# Minibinder design against a DUF7768 domain-containing protein

The target is a DUF7768 domain-containing protein from Actinobacteria bacterium ADurb.Bin444, and the sequence used may be just one domain of it.

Target sequence: MKLIYTAGPYRAATPYDVRRNIERARDVAAALWRMGWAVVCPHANSAHLDGVVPEERFLEGDLEMLRRCDALVLIPGWHVSEGSRAEKAEAERHGIPVYVWPHDGAVLAGEVGATP

Starting design, a 93-residue minibinder: MSRVYRLRVGDKEYSLRVFKLPGRRIRLVFSNGKEAEMELTEENVDVLGMQLFDFYIDIVRAEVKSEEEYIDLLEQFLRMVAEVYRFLGLEVR

Co-folded model of the target and the binder:
Amino acid sequence: MKLIYTAGPYRAATPYDVRRNIERARDVAAALWRMGWAVVCPHANSAHLDGVVPEERFLEGDLEMLRRCDALVLIPGWHVSEGSRAEKAEAERHGIPVYVWPHDGAVLAGEVGATP
Amino acid sequence: MSRVYRLRVGDKEYSLRVFKLPGRRIRLVFSNGKEAEMELTEENVDVLGMQLFDFYIDIVRAEVKSEEEYIDLLEQFLRMVAEVYRFLGLEVR
Repeated sequence: MKLIYTAGPYRAATPYDVRRNIERARDVAAALWRMGWAVVCPHANSAHLDGVVPEERFLEGDLEMLRRCDALVLIPGWHVSEGSRAEKAEAERHGIPVYVWPHDGAVLAGEVGATP
Repeated sequence: MSRVYRLRVGDKEYSLRVFKLPGRRIRLVFSNGKEAEMELTEENVDVLGMQLFDFYIDIVRAEVKSEEEYIDLLEQFLRMVAEVYRFLGLEVR
């Protein structure tokens, strides 16, 4: 079973937009799960845990999970997200393939949905 | 110049019309009444992806009632994305 990490924006100017960022990340994760990927989605994993540890601890934990994944996918909004760009750089540094959602969605489906 | 793309689930059909406009601009007209217009910059290609995915998700939430329908619609969506990007001259993997 292959693991994929979803990287995308979390923080936004309004609580409405933060919620939209989280919802969009979860929707991408759902599509990937239905394709046959196992999904590491930090938005779903650590939502509502803000403040339990300093933010740096969550970021390092997320990077640890990323380093153990087979792929990273950038979700809509990633281009303006410092966190997403940092995760992209980490994946590249460790030779982890980077994809863009939804542009590479068909390629991602082929990676796990291919028939013999 | 424009192209029309369709997504179907059950007896329902949704569409997207994509216009190429002068100056590397595009206009999107969705059958749900939503419209968007943008210049194709690196940042706005990300916004395009967002618009396409949000349209797809709205259809999933409104119409999908089974795993079979979800998988079929997802396949249609991914094909539509590739075709739209190709029409707009964007790199397709």

The site includes a helical stretch of the target running from R20 to M35, a loop from P76 to H79, and a strand and loop around W101 and P102. The binder meets it with two helices and its C-terminal tail.

All structures and binding outcomes here come from computation, and none has been measured. Each variant makes substitutions in the current lead, initially the starting design, and these are kept only if predicted binding improves.

## 1. M50E and V81W

Binder M50, in helix 1, rests against target R24 and P76, while V81, in helix 2, meets target P102. The predicted affinity with M50E and V81W trails that of the current lead by a wide margin. The model cannot place this variant reliably, so its contacts are unknown. A charge in a nonpolar contact or a bulky ring in a small space could be responsible.

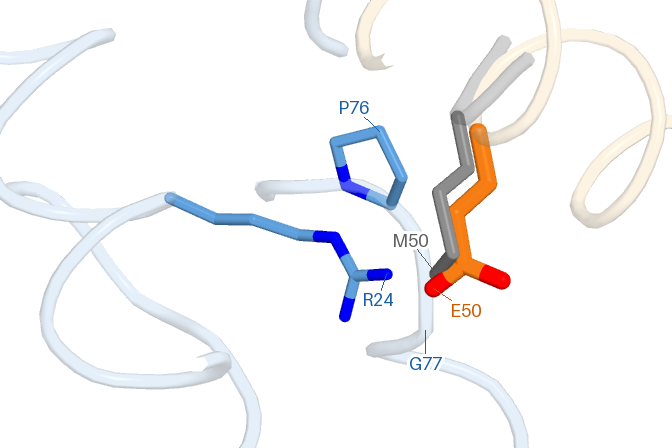
M50E near target R24, P76 and G77, with the old side chain gray, the new one orange and target residues blue. Each close-up shows one of several predicted models, with close polar atoms joined by dashes; the description keeps to bonds found in a majority of the models.

## 2. G49L and R93A

Binder G49 grazes target P76 and P102. R93, in the tail, contacts target Y99 and V107, hydrogen-bonds to the V98 backbone and forms a salt bridge with D104. With G49L and R93A, the modelled association seems to hold. Leucine settles against both prolines, while alanine makes no lasting contact. Either the tail contributes little or the new packing offsets its loss.

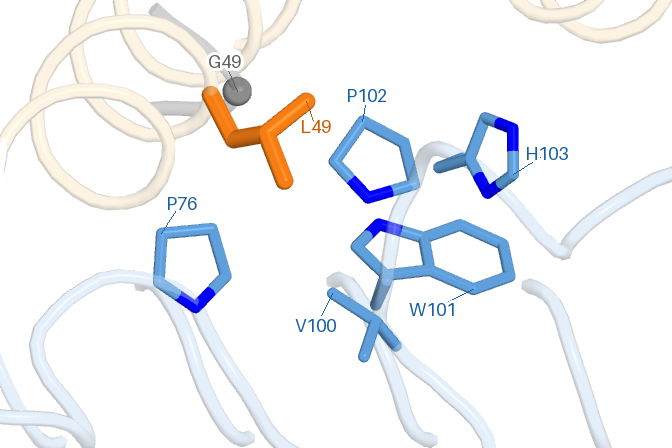
G49L near target P76, W101 and P102.

## 3. E42F and E67L

Consider E42F and E67L, which replace binder glutamates that only brush target H79 and R34, respectively. Together they hurt predicted binding. F42 stays marginal, L67 lies against R34, and binder Y70 loses its hydrogen bond to the target A31 backbone. Removing an acid near an arginine may cost more than the added packing returns.

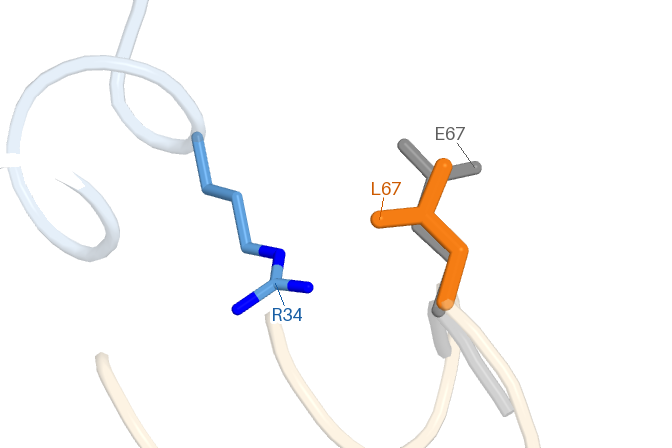
E67L beside target R34.

## 4. F53W and I57L

Binder F53 sits among target R24, D27, V28 and W101, and I57 lies against D27. Against the current lead, F53W and I57L are predicted to leave binding about unchanged. Tryptophan keeps those neighbors and reaches target P76, while leucine stays on D27. Binder R61 loses its salt bridge and Y70 its backbone hydrogen bond. The pocket apparently accommodates a larger ring.

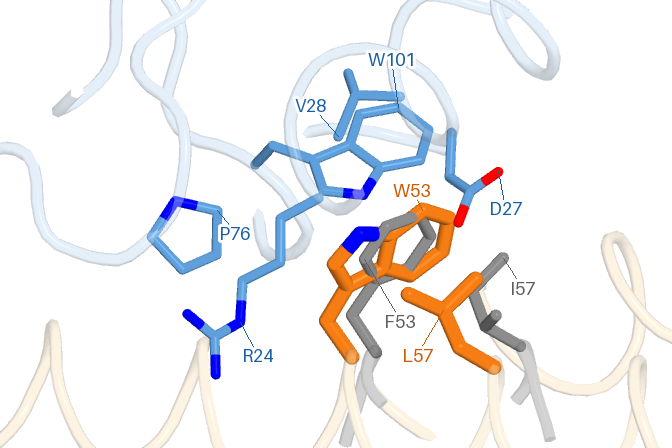
F53W and I57L among target R24, D27, V28, P76 and W101.

## 5. E43K and F53Y

Binder E43 leans on target H79, and F53 occupies the pocket by target V28 and W101. The computed affinity with E43K and F53Y falls far below that of the current lead. K43 still meets H79. Y53 hydrogen-bonds to the target backbone at D27 and V28 but leaves R24. Burying a hydroxyl may be costly, although the charge reversal could equally be to blame.

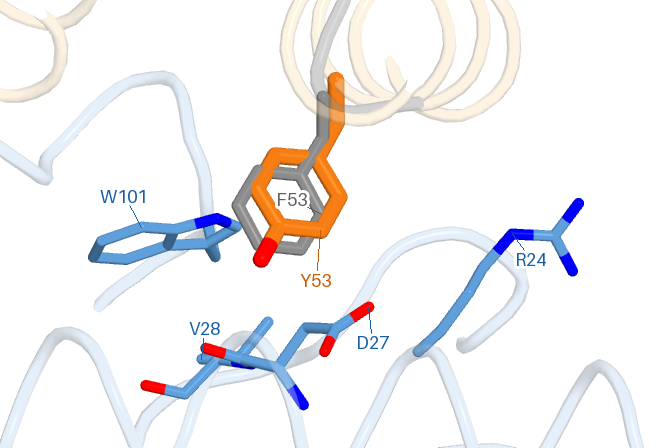
F53Y among target R24, D27, V28 and W101.

## 6. E42N and E91P

Binder E42 hardly reaches target H79, and E91 forms a backbone hydrogen bond to target H103. With E42N and E91P, the predicted association appears steady. N42 remains peripheral and P91 preserves the bond, though binder E43 slips off H79. A contact made through the main chain plausibly asks little of the side chain.

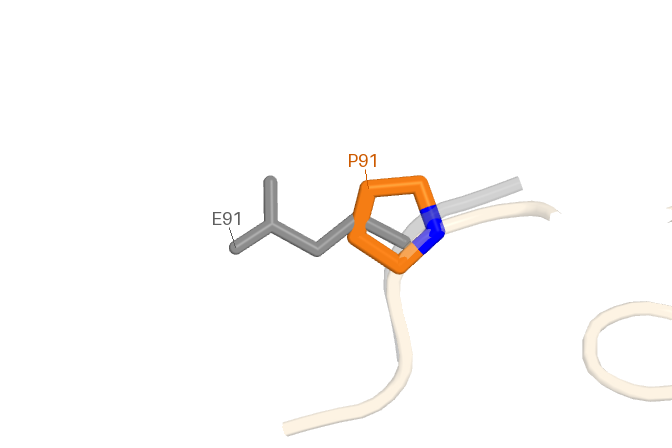
E91P, with no target residue near enough to be drawn.

## 7. D46A and G49Y

Take D46A and G49Y. Binder D46 nestles against target P76, G77 and H79 and hydrogen-bonds to the backbone of G77, W78 and H79; G49 skims P76 and P102. The pair severely hurts predicted binding, and no dependable bound arrangement emerges. Alanine cannot make the aspartate's side-chain hydrogen bonds, and tyrosine may crowd the prolines, but the two effects cannot be separated.

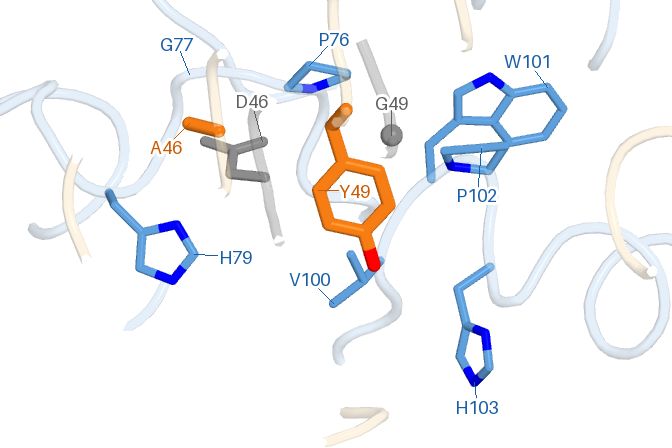
D46A and G49Y near target P76, G77, H79 and P102.

## 8. R61E and Y70F

Binder R61 forms a salt bridge with target D27, while Y70 rests on target R34 and hydrogen-bonds to the A31 backbone. Against the current lead, R61E and Y70F are predicted to make a poorer binder. E61 puts negative charge beside D27, and F70 keeps the R34 contact but lacks the bonding hydroxyl. Variant 4 tolerates losing both polar interactions, so the added repulsion is a plausible contributor.

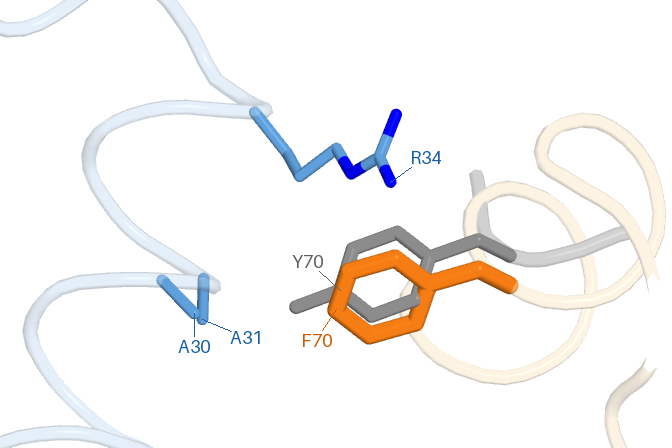
Y70F near target A30, A31 and R34.

## 9. R61F and E67R

Binder R61 pairs with target D27, and E67 lies at the edge of target R34. The predicted affinity with R61F and E67R trails that of the current lead. F61 finds no stable partner, and R67 presses its positive charge against R34. Both changes probably weaken the charge match with the target helix.

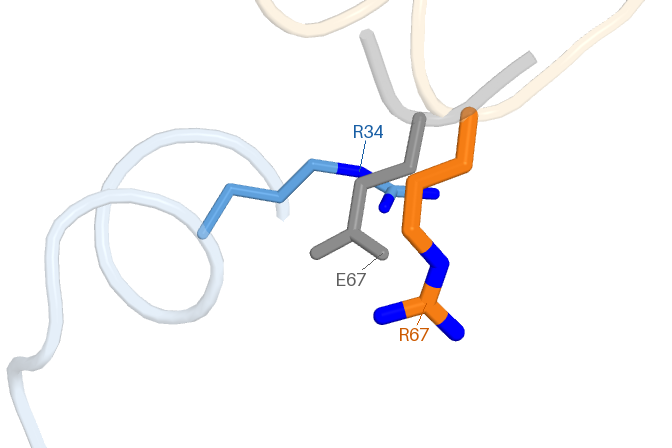
E67R beside target R34.

## 10. D54Y and V92T

Binder D54 forms salt bridges with target R20 and R24, while V92 only grazes target H103. With D54Y and V92T, the modelled association seems to stay level. Y54 lies along R24 and hydrogen-bonds to target D27, and T92 contacts H103 with a backbone hydrogen bond. Binder D46 also rearranges its bonds to the target loop. The new interactions may compensate for the lost salt bridges.

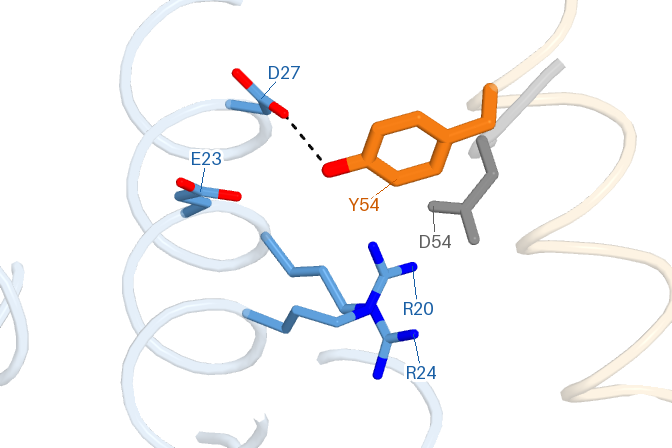
D54Y near target R20, E23, R24 and D27.

## 11. E43N and F53I

Consider E43N, where the binder touches target H79, and F53I, in the pocket lined by target R24, D27, V28 and W101. The combination hurts predicted binding. N43 nearly loses H79, and I53 keeps R24 and W101 but trades D27 and V28 for target P76 and P102. A side chain branched near its backbone may fit poorly here, or the loss of E43 may matter.

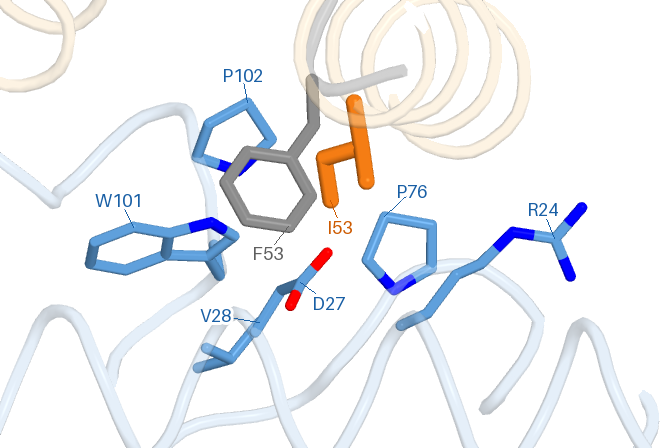
F53I among target R24, V28, P76, W101 and P102.

## 12. L78V and V81I

Binder L78 contacts target M35, G105 and A106, and V81 sits on target P102. Against the current lead, L78V and V81I are predicted to give a comparable binder. V78 no longer reaches M35, while I81 extends to target H103. Binder Y70 loses its hydrogen bond. This patch seems to tolerate modest size changes among nonpolar side chains.

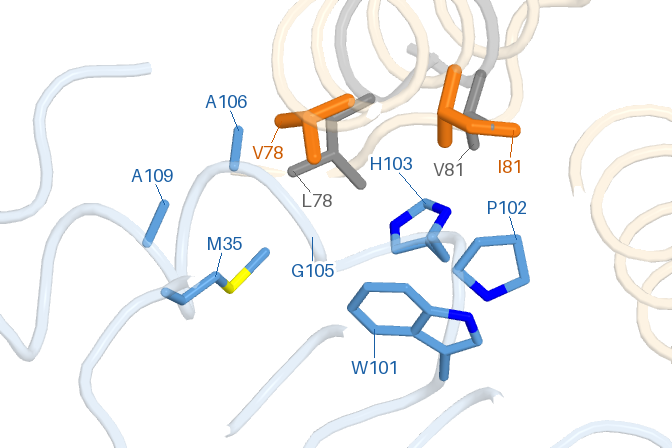
L78V and V81I near target M35, P102, H103, G105 and A106.

## 13. D54E and L78Q

Binder D54 pairs with target R20 and R24, and L78 lies against target M35, G105 and A106. The affinity computed with D54E and L78Q is below that of the current lead. E54 keeps the salt bridges, Q78 loses M35, and binder D46 loosens some of its loop contacts. Since valine also loses M35 without a net penalty, glutamine's polarity is a likelier cause than that missing contact.

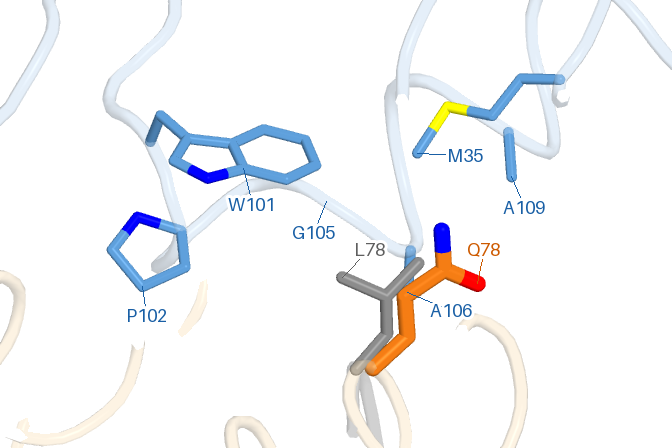
L78Q near target M35, G105 and A106.

## 14. D46F and E67D

Binder D46 hydrogen-bonds to the target backbone from G77 to H79, and E67 barely reaches target R34. With D46F and E67D, the predicted association deteriorates. F46 lies against target W78, H79 and V100 without hydrogen bonding, while D67 forms a salt bridge with R34. Nonpolar contact seems a poor replacement for a carboxylate suited to the loop's backbone.

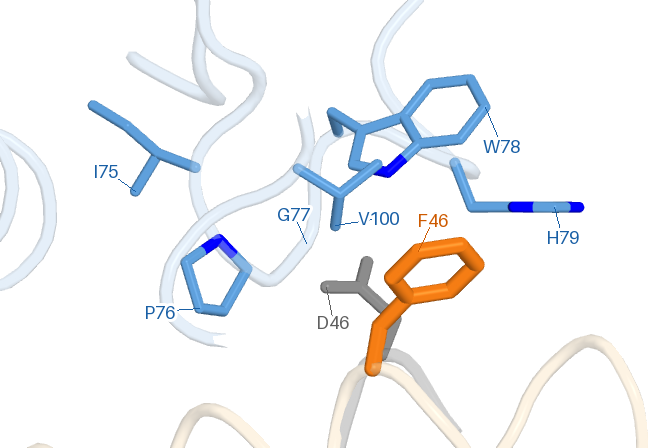
F46, introduced by D46F, near target W78, H79 and V100.

## 15. F53L and R93E

Take F53L and R93E. Binder F53 touches target R24, D27, V28 and W101, and R93 engages target V98, Y99, D104 and V107. The pair makes little difference to predicted binding. L53 contacts R24, P76 and W101, while E93 disengages. Binder I57 gains R24, and R61 pairs with target E23. Repacking around the smaller leucine may balance the tail's losses.

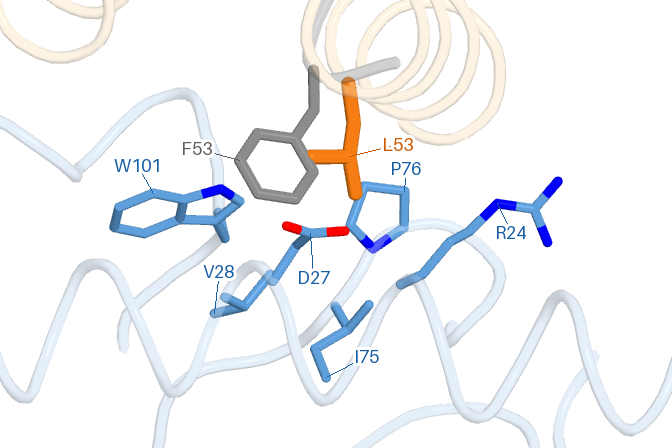
F53L among target R24, D27, V28, P76 and W101.

## 16. F53L and V81A

Binder F53 fills the pocket beside target W101, and V81 rests on neighboring target P102. Against the current lead, F53L and V81A are predicted to make a better binder. L53 contacts target R24, V28, P76 and W101, and A81 retains P102. Binder L52, I57 and I71 gain contacts with target P102, R24 and R34, respectively. Smaller side chains may let both helices seat more closely.

F53L gives no net gain alongside R93E, so it cannot take the credit alone. Both substitutions are carried forward in the new lead.

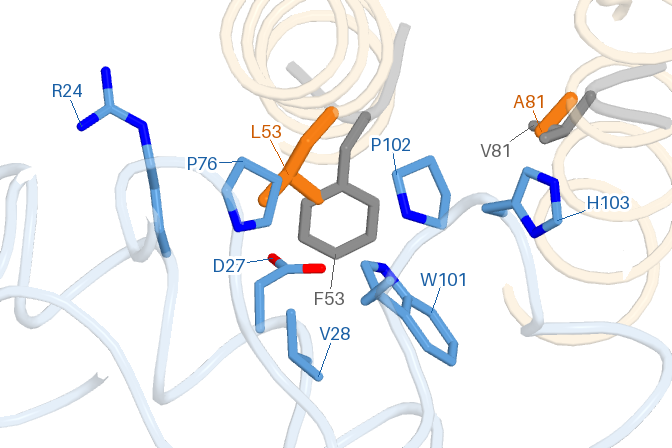
F53L and V81A near target R24, V28, P76, W101 and P102.

## 17. I57R and Y70L

Binder I57 now lies against target R24 and D27, while Y70 contacts target R34 and bonds to the A31 backbone. The predicted affinity with I57R and Y70L lags far behind that of the current lead. R57 forms salt bridges with target E23 and D27 but approaches the like-charged R20. L70 keeps R34 without the hydrogen bond, and binder L74 and L78 lose target R34 and M35. Repulsion and looser packing probably outweigh the new bridges.

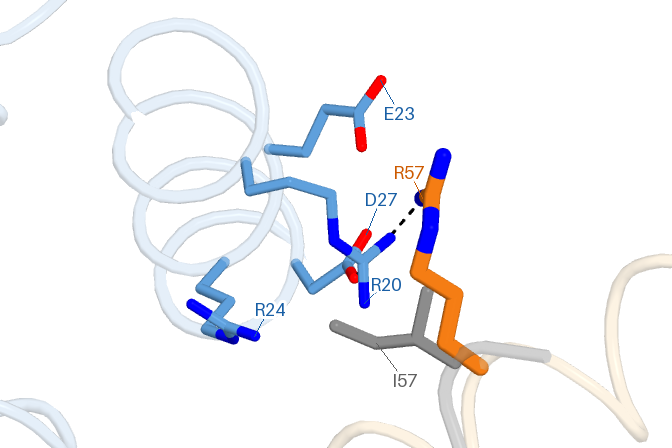
I57R near target R20, E23, R24 and D27.

## 18. D46Y and E67D

Binder D46 holds the target backbone from G77 to H79, and in this lead E67 forms a salt bridge with target R34. With D46Y and E67D, the modelled association deteriorates sharply. Y46 touches G77 and H79 but makes no hydrogen bonds, whereas D67 preserves the bridge. The lost loop bonds are the likelier cause, although E67D is never tested alone.

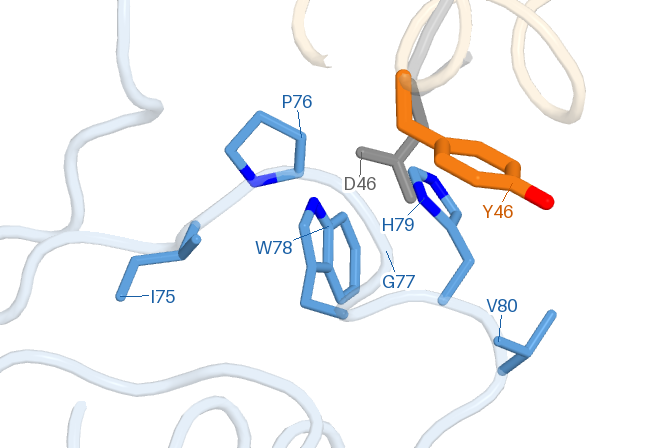
D46Y near target P76, G77, W78 and H79.

## 19. Y56H and E75P

Consider Y56H and E75P. Binder Y56 only skims target D27, and E75, in helix 2, has no consistent target contact. Together the substitutions help predicted binding. H56 hydrogen-bonds to D27, P75 meets target P116, and binder L53 gains contact with D27. Either new side chain could contribute, and proline may also reshape its helix. Both are carried forward.

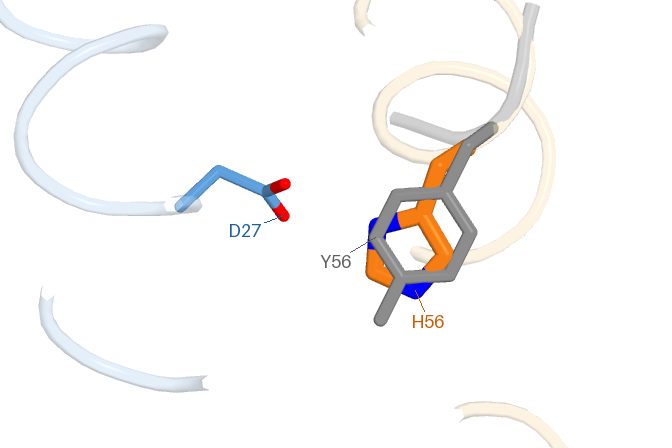
Y56H beside target D27.

## What this target favors

The best design is variant 19, carrying F53L, Y56H, E75P and V81A. It is predicted to bind far better than the starting design, with a confidently modelled interface.

Final design: MSRVYRLRVGDKEYSLRVFKLPGRRIRLVFSNGKEAEMELTEENVDVLGMQLLDFHIDIVRAEVKSEEEYIDLLPQFLRMAAEVYRFLGLEVR

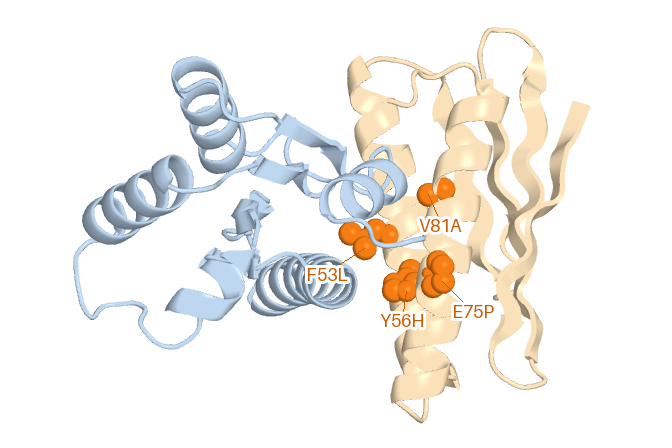
The final complex, with the target pale blue, the binder pale orange and side chains that differ from the start as orange spheres.

Because substitutions come in pairs, single-position preferences are inferences. The predictions favor aspartate at binder position 46, bonded to the target backbone from G77 to H79; every variant replacing it fares worse. They also favor a nonpolar center, with binder M50, L52, L53, F77, L78 and A81 covering the surface around target P76, W101 and P102. Leucine at 53 and alanine at 81 do best in combination.

Along the target helix, the favored design matches charges: binder D54 and D58 face target R20, with D54 also reaching R24, R61 faces E23, and E67 faces R34. Binder H56 bonds to target D27, I57 supplies nonpolar contact, and Y70 bonds to the A31 backbone. Binder E43 and P75 meet target H79 and P116 at the edges, while the tail appears tolerant of change.

The predictions argue against aromatic replacements for binder D46, polar groups at 50, 53 or 78, a bulky ring at 81, and like charges beside target R20, D27 or R34.